Q: The target is a gene transfer agent protein from Thalassovita.

Target sequence: MTYALTAALQEAIYAQLTSDANLAALVDGVFDALPAGVLPQRYVQIGPEQARARSDKTGAGARHVFEVHVVGRDAGFLPVKQAAARVSDLLVDAPLPMSRGHIVSLRFSQAKATRDRSDDSRRITLRFTAQLYDS

Starting antibody Fv, numbered sequentially along each chain: VH: QVQLQQSGAEVKKPGSSVKVSCKASGGSFSYRRVSWVRQAPGQGLEWMGGIFPALGRINYAQKFQGRVTITADESTSTAYMELSSLRSEDTAVYYCAQQSDYIFGLAYWGKGTLVTVSS VL: SYVLTQPPSASGTPGQRVAISCSGSNSDIGSYKIHWYQQLPGAAPKLLIYSNSNRASGVPDRFSGSNSGTSASLAISRLQSEDEADYYCAALDSSSYSDVFGGGTKVTVL

The predicted pose of the binder on its target:
């Protein structure tokens, strides 16, 4: 396993999400790090990520589990769910170009909807599993 | 702070080509859309095309189809716009502009490159 | 392709409120994120408002934007002489992945 593919995967995810015009109509920003100050009404945040070596005797692979969060202060979950559906459509089985290595598979694993009553925000947490290969 | 440095003003004859450069500093280049926008004297802003450098995704305005070529060099953080078959109507200031983390607006603008087409 | 239309001009005296409308070629401007740019005389455009109503960094709170679903609007309250500029609405047209600009509105401070 090599941790070196983590940056390449993050870059690929960011490029895919920030280059999509349909997602642009659904959210006000896409962040790998939240900005200081006031957050937009609805946004996508990339992360966190975990990388685990995939031991096999034939190749140098790694399994990356990462999350993408869609957050909004809308009256209900429908707007954040619509944006989350677009995020999922953009990433599942996508042949994302990477600066190093390549994606063998990228699968949706789990979705979780939560509400933070302290700021009245709603969050969809999407979890993906990517199998990466370095070379 | 992202800064966009554009190449200097140019004077061209009709029928020739011009290539304007836009070098980004102070931020990510490869993962931010770069647009080219021109403004003829006394006129409004006119989008010509754009590129997402990391994806090589390029879109052109229909009006400039066949005359404009937009490229990017990730190693130098530089975008280029080349306009061929120049006419007097192509006299304008040519801006490059780049999106930010708020990916749906052009947050950073170059100072513009004046291109004058005269016989 | 989507077309954005603005009035060619607007004016006010210092301290007044001036509003600039932006309408689309179809009635569904509410499905767009509208951005506003300020262009001072002789300068490059500057992002003022992004995604309908969010002020860009460093923009005074006297600038505000809205999108009613049938029209987008930029408002300048407490108008000042330095607000004399051209103002452009813009959107990303998702069908062509292109930036669309309105024709611009010249704001004159009387």
């Amino acid at each position: 396993m090599t941790y070196a593919l983590t940056a390449a995967l993050q870059e690929a995810i960011y490029a895919q999400l920030t280059s999509d015009a349909n997602l642009a109509a659904l959210v006000d920003g896409v962040f790998d790090a939240l900005p200081a100050g006031v957050l937009p009404q609805r946004y996508v945040q990339i992360g966190p990520e975990q990388a685990r070596a995939r031991s096999d005797k034939t190749g140098a692979g790694a399994r990356h589990v990462f999350e993408v969060h869609v957050v909004g202060r809308d009256a209900g979950f429908l707007p954040v769910k619509q944006a989350a559906a677009r995020v999922s459509d953009l990433l599942v089985d996508a042949p994302l170009p990477m600066s190093r290595g390549h994606i063998v598979s990228l699968r949706f694993s789990q979705a979780k909807a939560t509400r933070d009553r302290s700021d009245d925000s709603r969050r969809i947490t999407l979890r993906f599993t990517a199998q990466l290969y370095d070379s | 702070q992202v800064q966009l440095q554009q190449s200097g003003a140019e004077v061209k004859k009709p029928g020739s080509s011009v290539k304007v450069s836009c070098k980004a500093s102070g931020g990510s280049f490869s993962y931010r859309r770069v647009s080219w926008v021109r403004q003829a004297p006394g006129q409004g802003l006119e989008w010509m095309g754009g590129i997402f450098p990391a994806l090589g995704r390029i879109n052109y305005a229909q009006k400039f189809q066949g005359r404009v070529t937009i490229t990017a060099d990730e190693s130098t953080s530089t975008a280029y716009m080349e306009l061929s078959s120049l006419r007097s109507e192509d006299t304008a200031v040519y801006y490059c502009a780049q999106q930010s983390d708020y990916i749906f607006g052009l947050a950073y603008w170059g100072k513009g490159t004046l291109v004058t087409v005269s016989s | 392709s989507y077309v954005l239309t603005q009035p060619p001009s607007a004016s006010g005296t210092p301290g007044q409120r001036v509003a600039i409308s932006c309408s689309g070629s179809n009635s569904d401007i509410g499905s767009y994120k509208i951005h506003w740019y300020q262009q001072l005389p002789g300068a490059a455009p500057k992002l003022l408002i992004y995604s309908n109503s969010n002020r860009a960094s460093g923009v005074p709170d006297r600038f505000s934007g809205s999108n009613s679903g049938t029209s987008a609007s930029l408002a300048i309250s407490r108008l000042q002489s330095e607000d004399e500029a051209d103002y452009y609405c813009a959107a990303l047209d998702s069908s062509s992945y292109s930036d669309v600009f309105g024709g611009g509105t010249k704001v004159t401070v009387l």

A: All structures and binding changes discussed here are computed predictions, with no measurement behind them.

Q: What does heavy L55I do together with light K33S?

A: Predicted affinity decreases sharply. Originally, heavy Leu55 rests against target Ala15 and Pro97, while light Lys33 touches target Ala25 and forms a salt bridge with Asp28, close to the like-charged Arg42. Losing that bridge may hurt, but the new complex cannot be modelled reliably, and neither substitution can be singled out. Both are dropped.

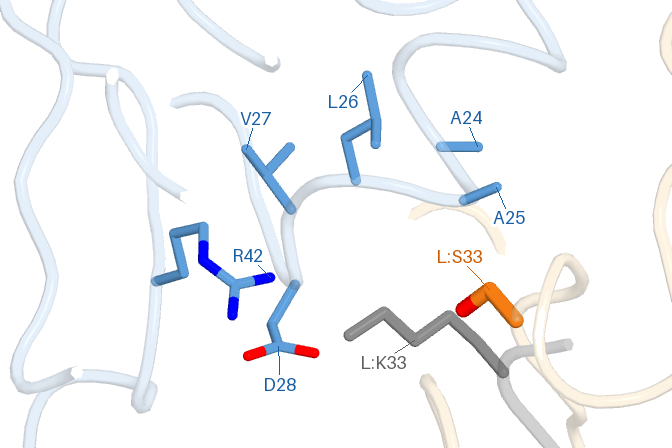
Light K33S near target Ala25, Asp28 and Arg42, with the old side chain gray, the new one orange and target residues blue. Throughout, dashed lines are the polar contacts of just the one model drawn; the text counts only contacts that most of the models share.

Q: And heavy I103R, in CDR-H3?

A: The modelled interaction gets much weaker than in the starting design, which stays. Heavy Ile103 has no consistent target contact, and the arginine design has no dependable placement, so contacts do not explain the loss.

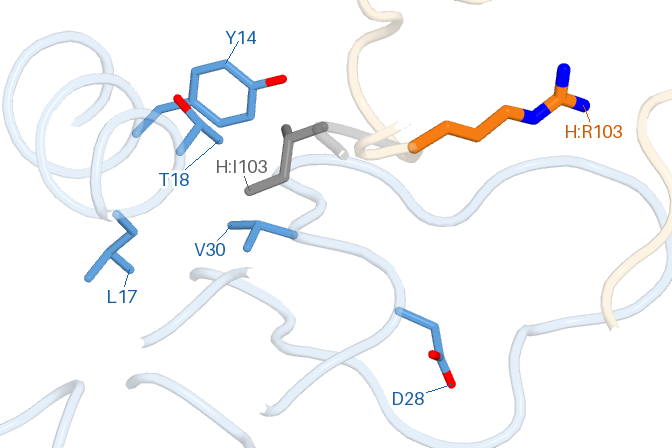
Heavy I103R with target Tyr14, Leu17, Thr18, Asp28 and Val30.

Q: What about heavy Y102M with heavy F104D, in the same loop?

A: There is a large decrease in predicted affinity, so neither is kept. Heavy Tyr102 lies against target Phe31, and heavy Phe104 against target Ala24, Val27, Asp28 and Gly29. The new arrangement is uncertain. Burying a charge where a ring sat could be costly, though the methionine may contribute too.

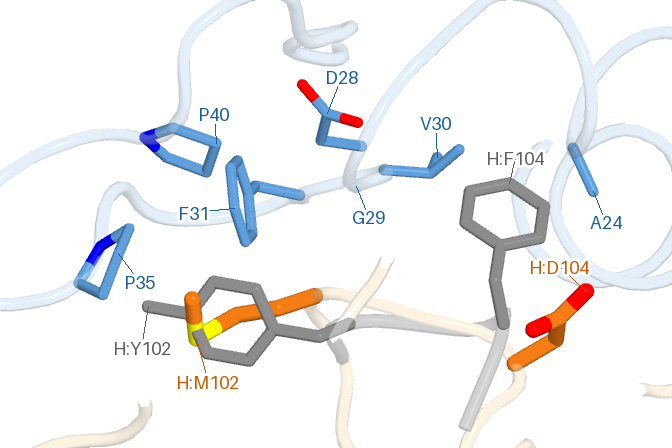
Heavy Y102M and F104D with target Ala24, Asp28, Gly29, Val30 and Phe31.

Q: How does light L92I fare?

A: Predicted affinity is essentially unchanged, and leucine stays. This CDR-L3 leucine sits against target Ala21, whereas isoleucine only grazes Ala21 and Ala24. Light Tyr97 moves its hydrogen bond from the backbone of target Ser19 to that of Thr18, and heavy Phe52 loses contact with target Ala15. The site seems to accommodate either similarly sized nonpolar side chain.

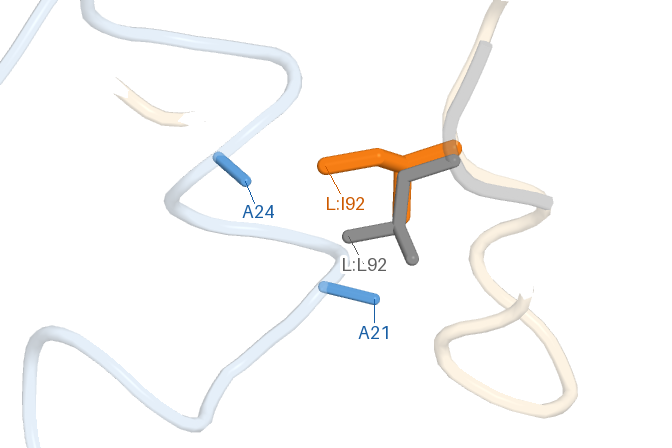
Light L92I beside target Ala21 and Ala24.

Q: What comes of reversing a charge with heavy D101K?

A: The modelled interaction gets stronger, making this the best design so far. Heavy Asp101 hydrogen-bonds to target Tyr14 and pairs backbone to backbone with Val30. Lysine lies against Tyr14, bonds to it through its own backbone, and forms a salt bridge with target Asp32, whose negative charge plausibly suits lysine better.

The bond to Val30 passes to heavy Tyr102. Light Asn54 gains a hydrogen bond to target Asp28, and light Lys33 reaches target Leu26, while heavy Phe52 and Phe104 lose contact with target Thr18 and Asp28, respectively.

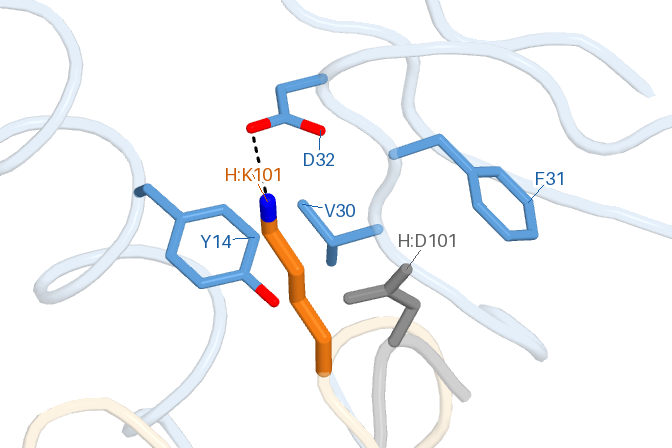
Heavy D101K with target Tyr14, Val30, Phe31 and Asp32.

Q: With that lysine carried forward, what does heavy Y102L do?

A: It greatly decreases predicted affinity and is discarded. Tyrosine supplies the backbone bond to target Val30 and contact with Phe31. Branched leucine may fit poorly there, but no trustworthy structure emerges to show it.

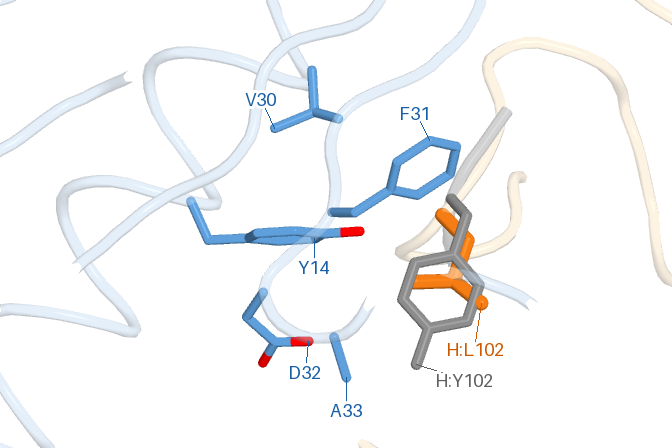
Heavy Y102L near target Tyr14, Val30, Phe31 and Asp32.

Q: And light S51N, in CDR-L2?

A: The modelled interaction becomes far weaker, so serine remains. Light Ser51 sits against target Asp28. There may be too little room for asparagine, although how this design would dock is unclear.

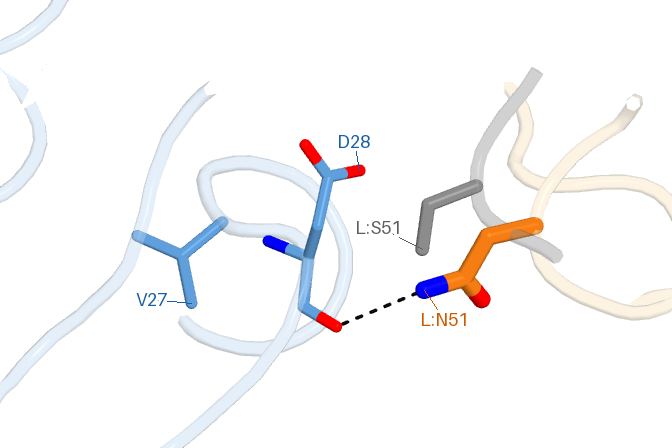
Light S51N beside target Val27 and Asp28.

Q: What happens when heavy A54S accompanies heavy I103H?

A: Predicted affinity increases, and both join the best design so far. In CDR-H2, Ala54 has no persistent contact, while serine brushes target Ala15. Histidine, like the isoleucine it replaces, only skims target Asp28 and Gly29. Heavy Gln99 gains a hydrogen bond to the backbone of target Thr18, while heavy Lys101 loses its packing against target Tyr14 and its bridge to Asp32. A subtle repositioning may be responsible, but neither substitution can be credited alone.

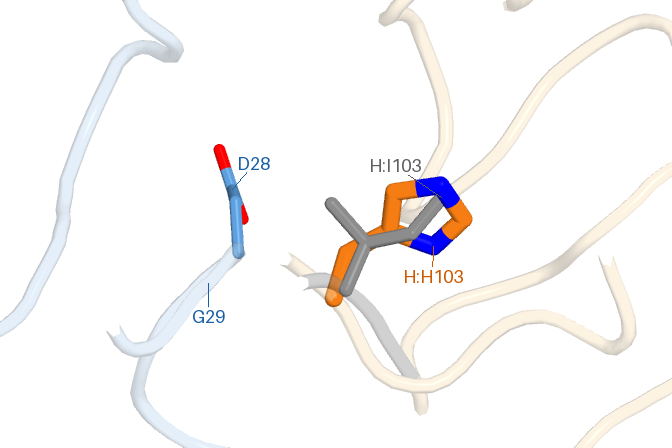
Heavy I103H beside target Asp28 and Gly29.

Q: How does that design respond to heavy F52E?

A: With a much weaker modelled interaction, so phenylalanine stays. Its ring, in CDR-H2, covers target Ala15 and Ser19, whereas glutamate hardly reaches Ser19. Heavy Lys101 regains its bridge to target Asp32, which apparently cannot make up for the packing lost on this helix.

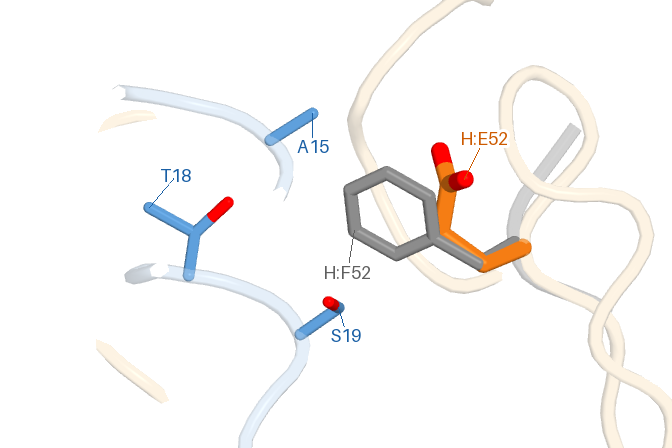
Heavy F52E with target Ala15, Thr18 and Ser19.

Q: What about removing a hydroxyl with heavy Y102F?

A: Predicted affinity holds about level, and tyrosine is retained. Both residues make the backbone bond to target Val30 and touch Phe31 and Pro35, suggesting that the hydroxyl adds little.

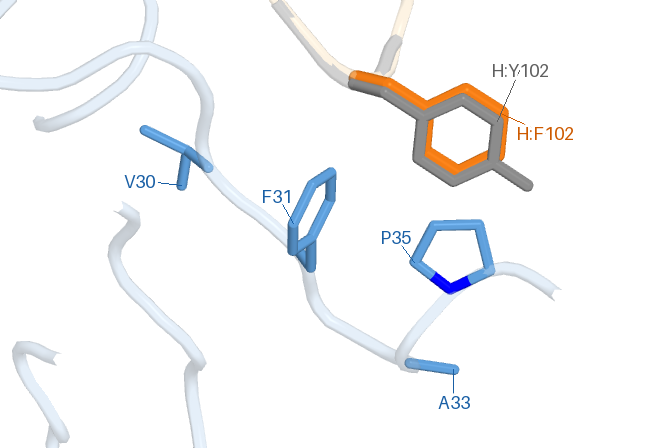
Heavy Y102F with target Val30, Phe31, Ala33 and Pro35.

Q: And heavy L55N?

A: The modelled interaction gets weaker, so leucine is kept. Asparagine trades leucine's contact with target Pro97 for a hydrogen bond to Ser19. Heavy Gln99 loses its bond to target Thr18, although heavy Phe52 and Phe104 gain some packing. Nonpolar contact with the proline may be worth more than a hydrogen bond that competes with water.

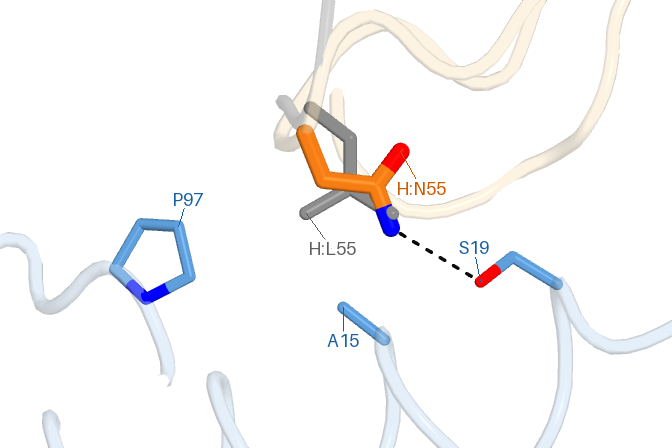
Heavy L55N with target Ala15, Ser19 and Pro97.

Q: What does light S94D do, in CDR-L3?

A: It leaves predicted affinity much the same and is not adopted. Serine and aspartate both rest against target Ala21 and Asn22, and the added charge finds no partner.

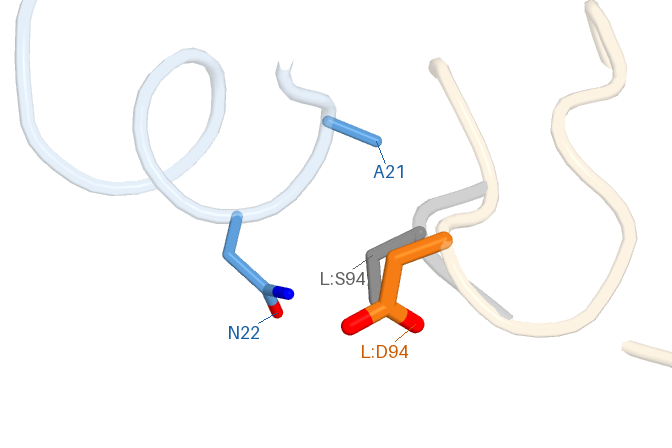
Light S94D beside target Ala21 and Asn22.

Q: How about heavy Y102E?

A: Predicted affinity increases, and this becomes the best design so far. Glutamate preserves the backbone bond to target Val30 and the contact with Phe31, but gives up tyrosine's contact with Pro35. No new salt bridge appears, so the contacts leave the gain unexplained.

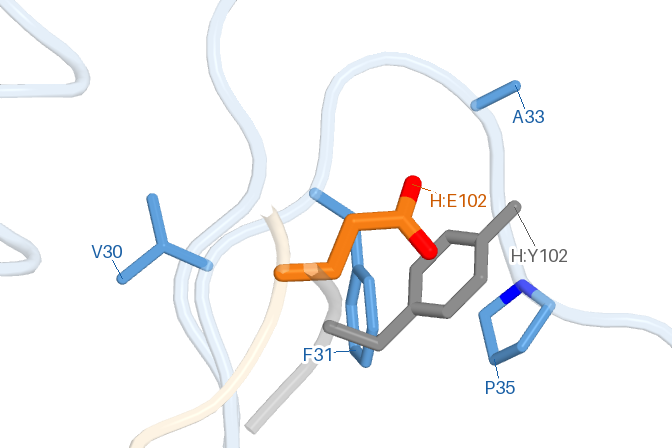
Heavy Y102E with target Val30, Phe31, Ala33 and Pro35.

Q: And heavy L55M with heavy F104L, on that design?

A: The modelled interaction gets far weaker, and both are rejected. Heavy Leu55 meets target Pro97, and heavy Phe104 now nestles against target Thr18, Ala24 and Val30. Both replacements are nonpolar, so shape probably matters, but the resulting complex is too uncertain to interpret, and either could be responsible.

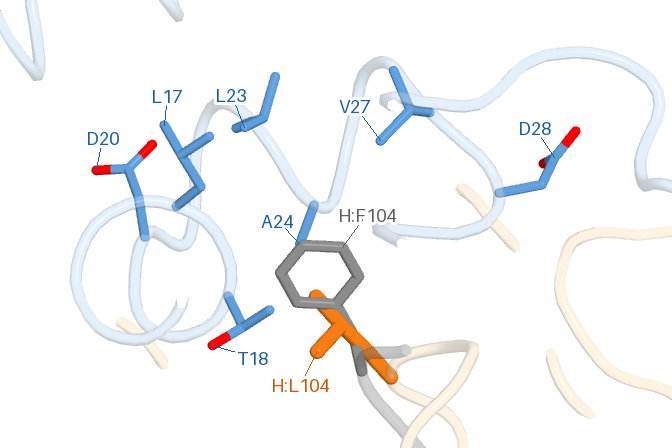
Heavy F104L near target Leu17, Thr18, Ala24 and Val27.

Q: Which design is best overall?

A: The one carrying heavy A54S, D101K, Y102E and I103H, with the light chain unchanged. Its predicted affinity is far above that of the start, and its interface is modelled with confidence.

Sequence: VH: QVQLQQSGAEVKKPGSSVKVSCKASGGSFSYRRVSWVRQAPGQGLEWMGGIFPSLGRINYAQKFQGRVTITADESTSTAYMELSSLRSEDTAVYYCAQQSKEHFGLAYWGKGTLVTVSS VL: SYVLTQPPSASGTPGQRVAISCSGSNSDIGSYKIHWYQQLPGAAPKLLIYSNSNRASGVPDRFSGSNSGTSASLAISRLQSEDEADYYCAALDSSSYSDVFGGGTKVTVL

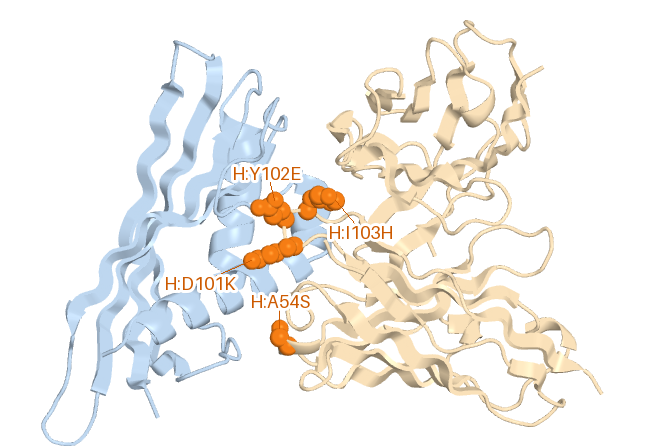
The whole final complex, with the target pale blue, the binder pale orange and side chains that differ from the start as orange spheres.

Q: What does this target want from a binder?

A: The predictions favor well-fitted nonpolar side chains on the heavy chain: Phe52 against target Ala15 and Ser19, Leu55 against Pro97, and probably Phe104 among Thr18, Ala24 and Val30. Around them, heavy Tyr31 and Gln99 hydrogen-bond to target Glu11 and Thr18, respectively, and heavy Arg57 and light Tyr97 to target Ser19. Target Asp28 is met on the light chain by positive Lys33, small Ser51 and polar Asn54.

On the heavy chain, they also favor lysine over aspartate at 101, Ser54 and His103 as a pair, and glutamate at 102, whose backbone pairs with target Val30, though tyrosine or phenylalanine also serves there. Light 92 tolerates isoleucine and light 94 aspartate, without benefit. The predictions argue against heavy Glu52, Asn55, Leu102 and Arg103, and light Asn51. Replacing heavy Phe104 or light Lys33 also looks risky, although that evidence comes only from paired substitutions.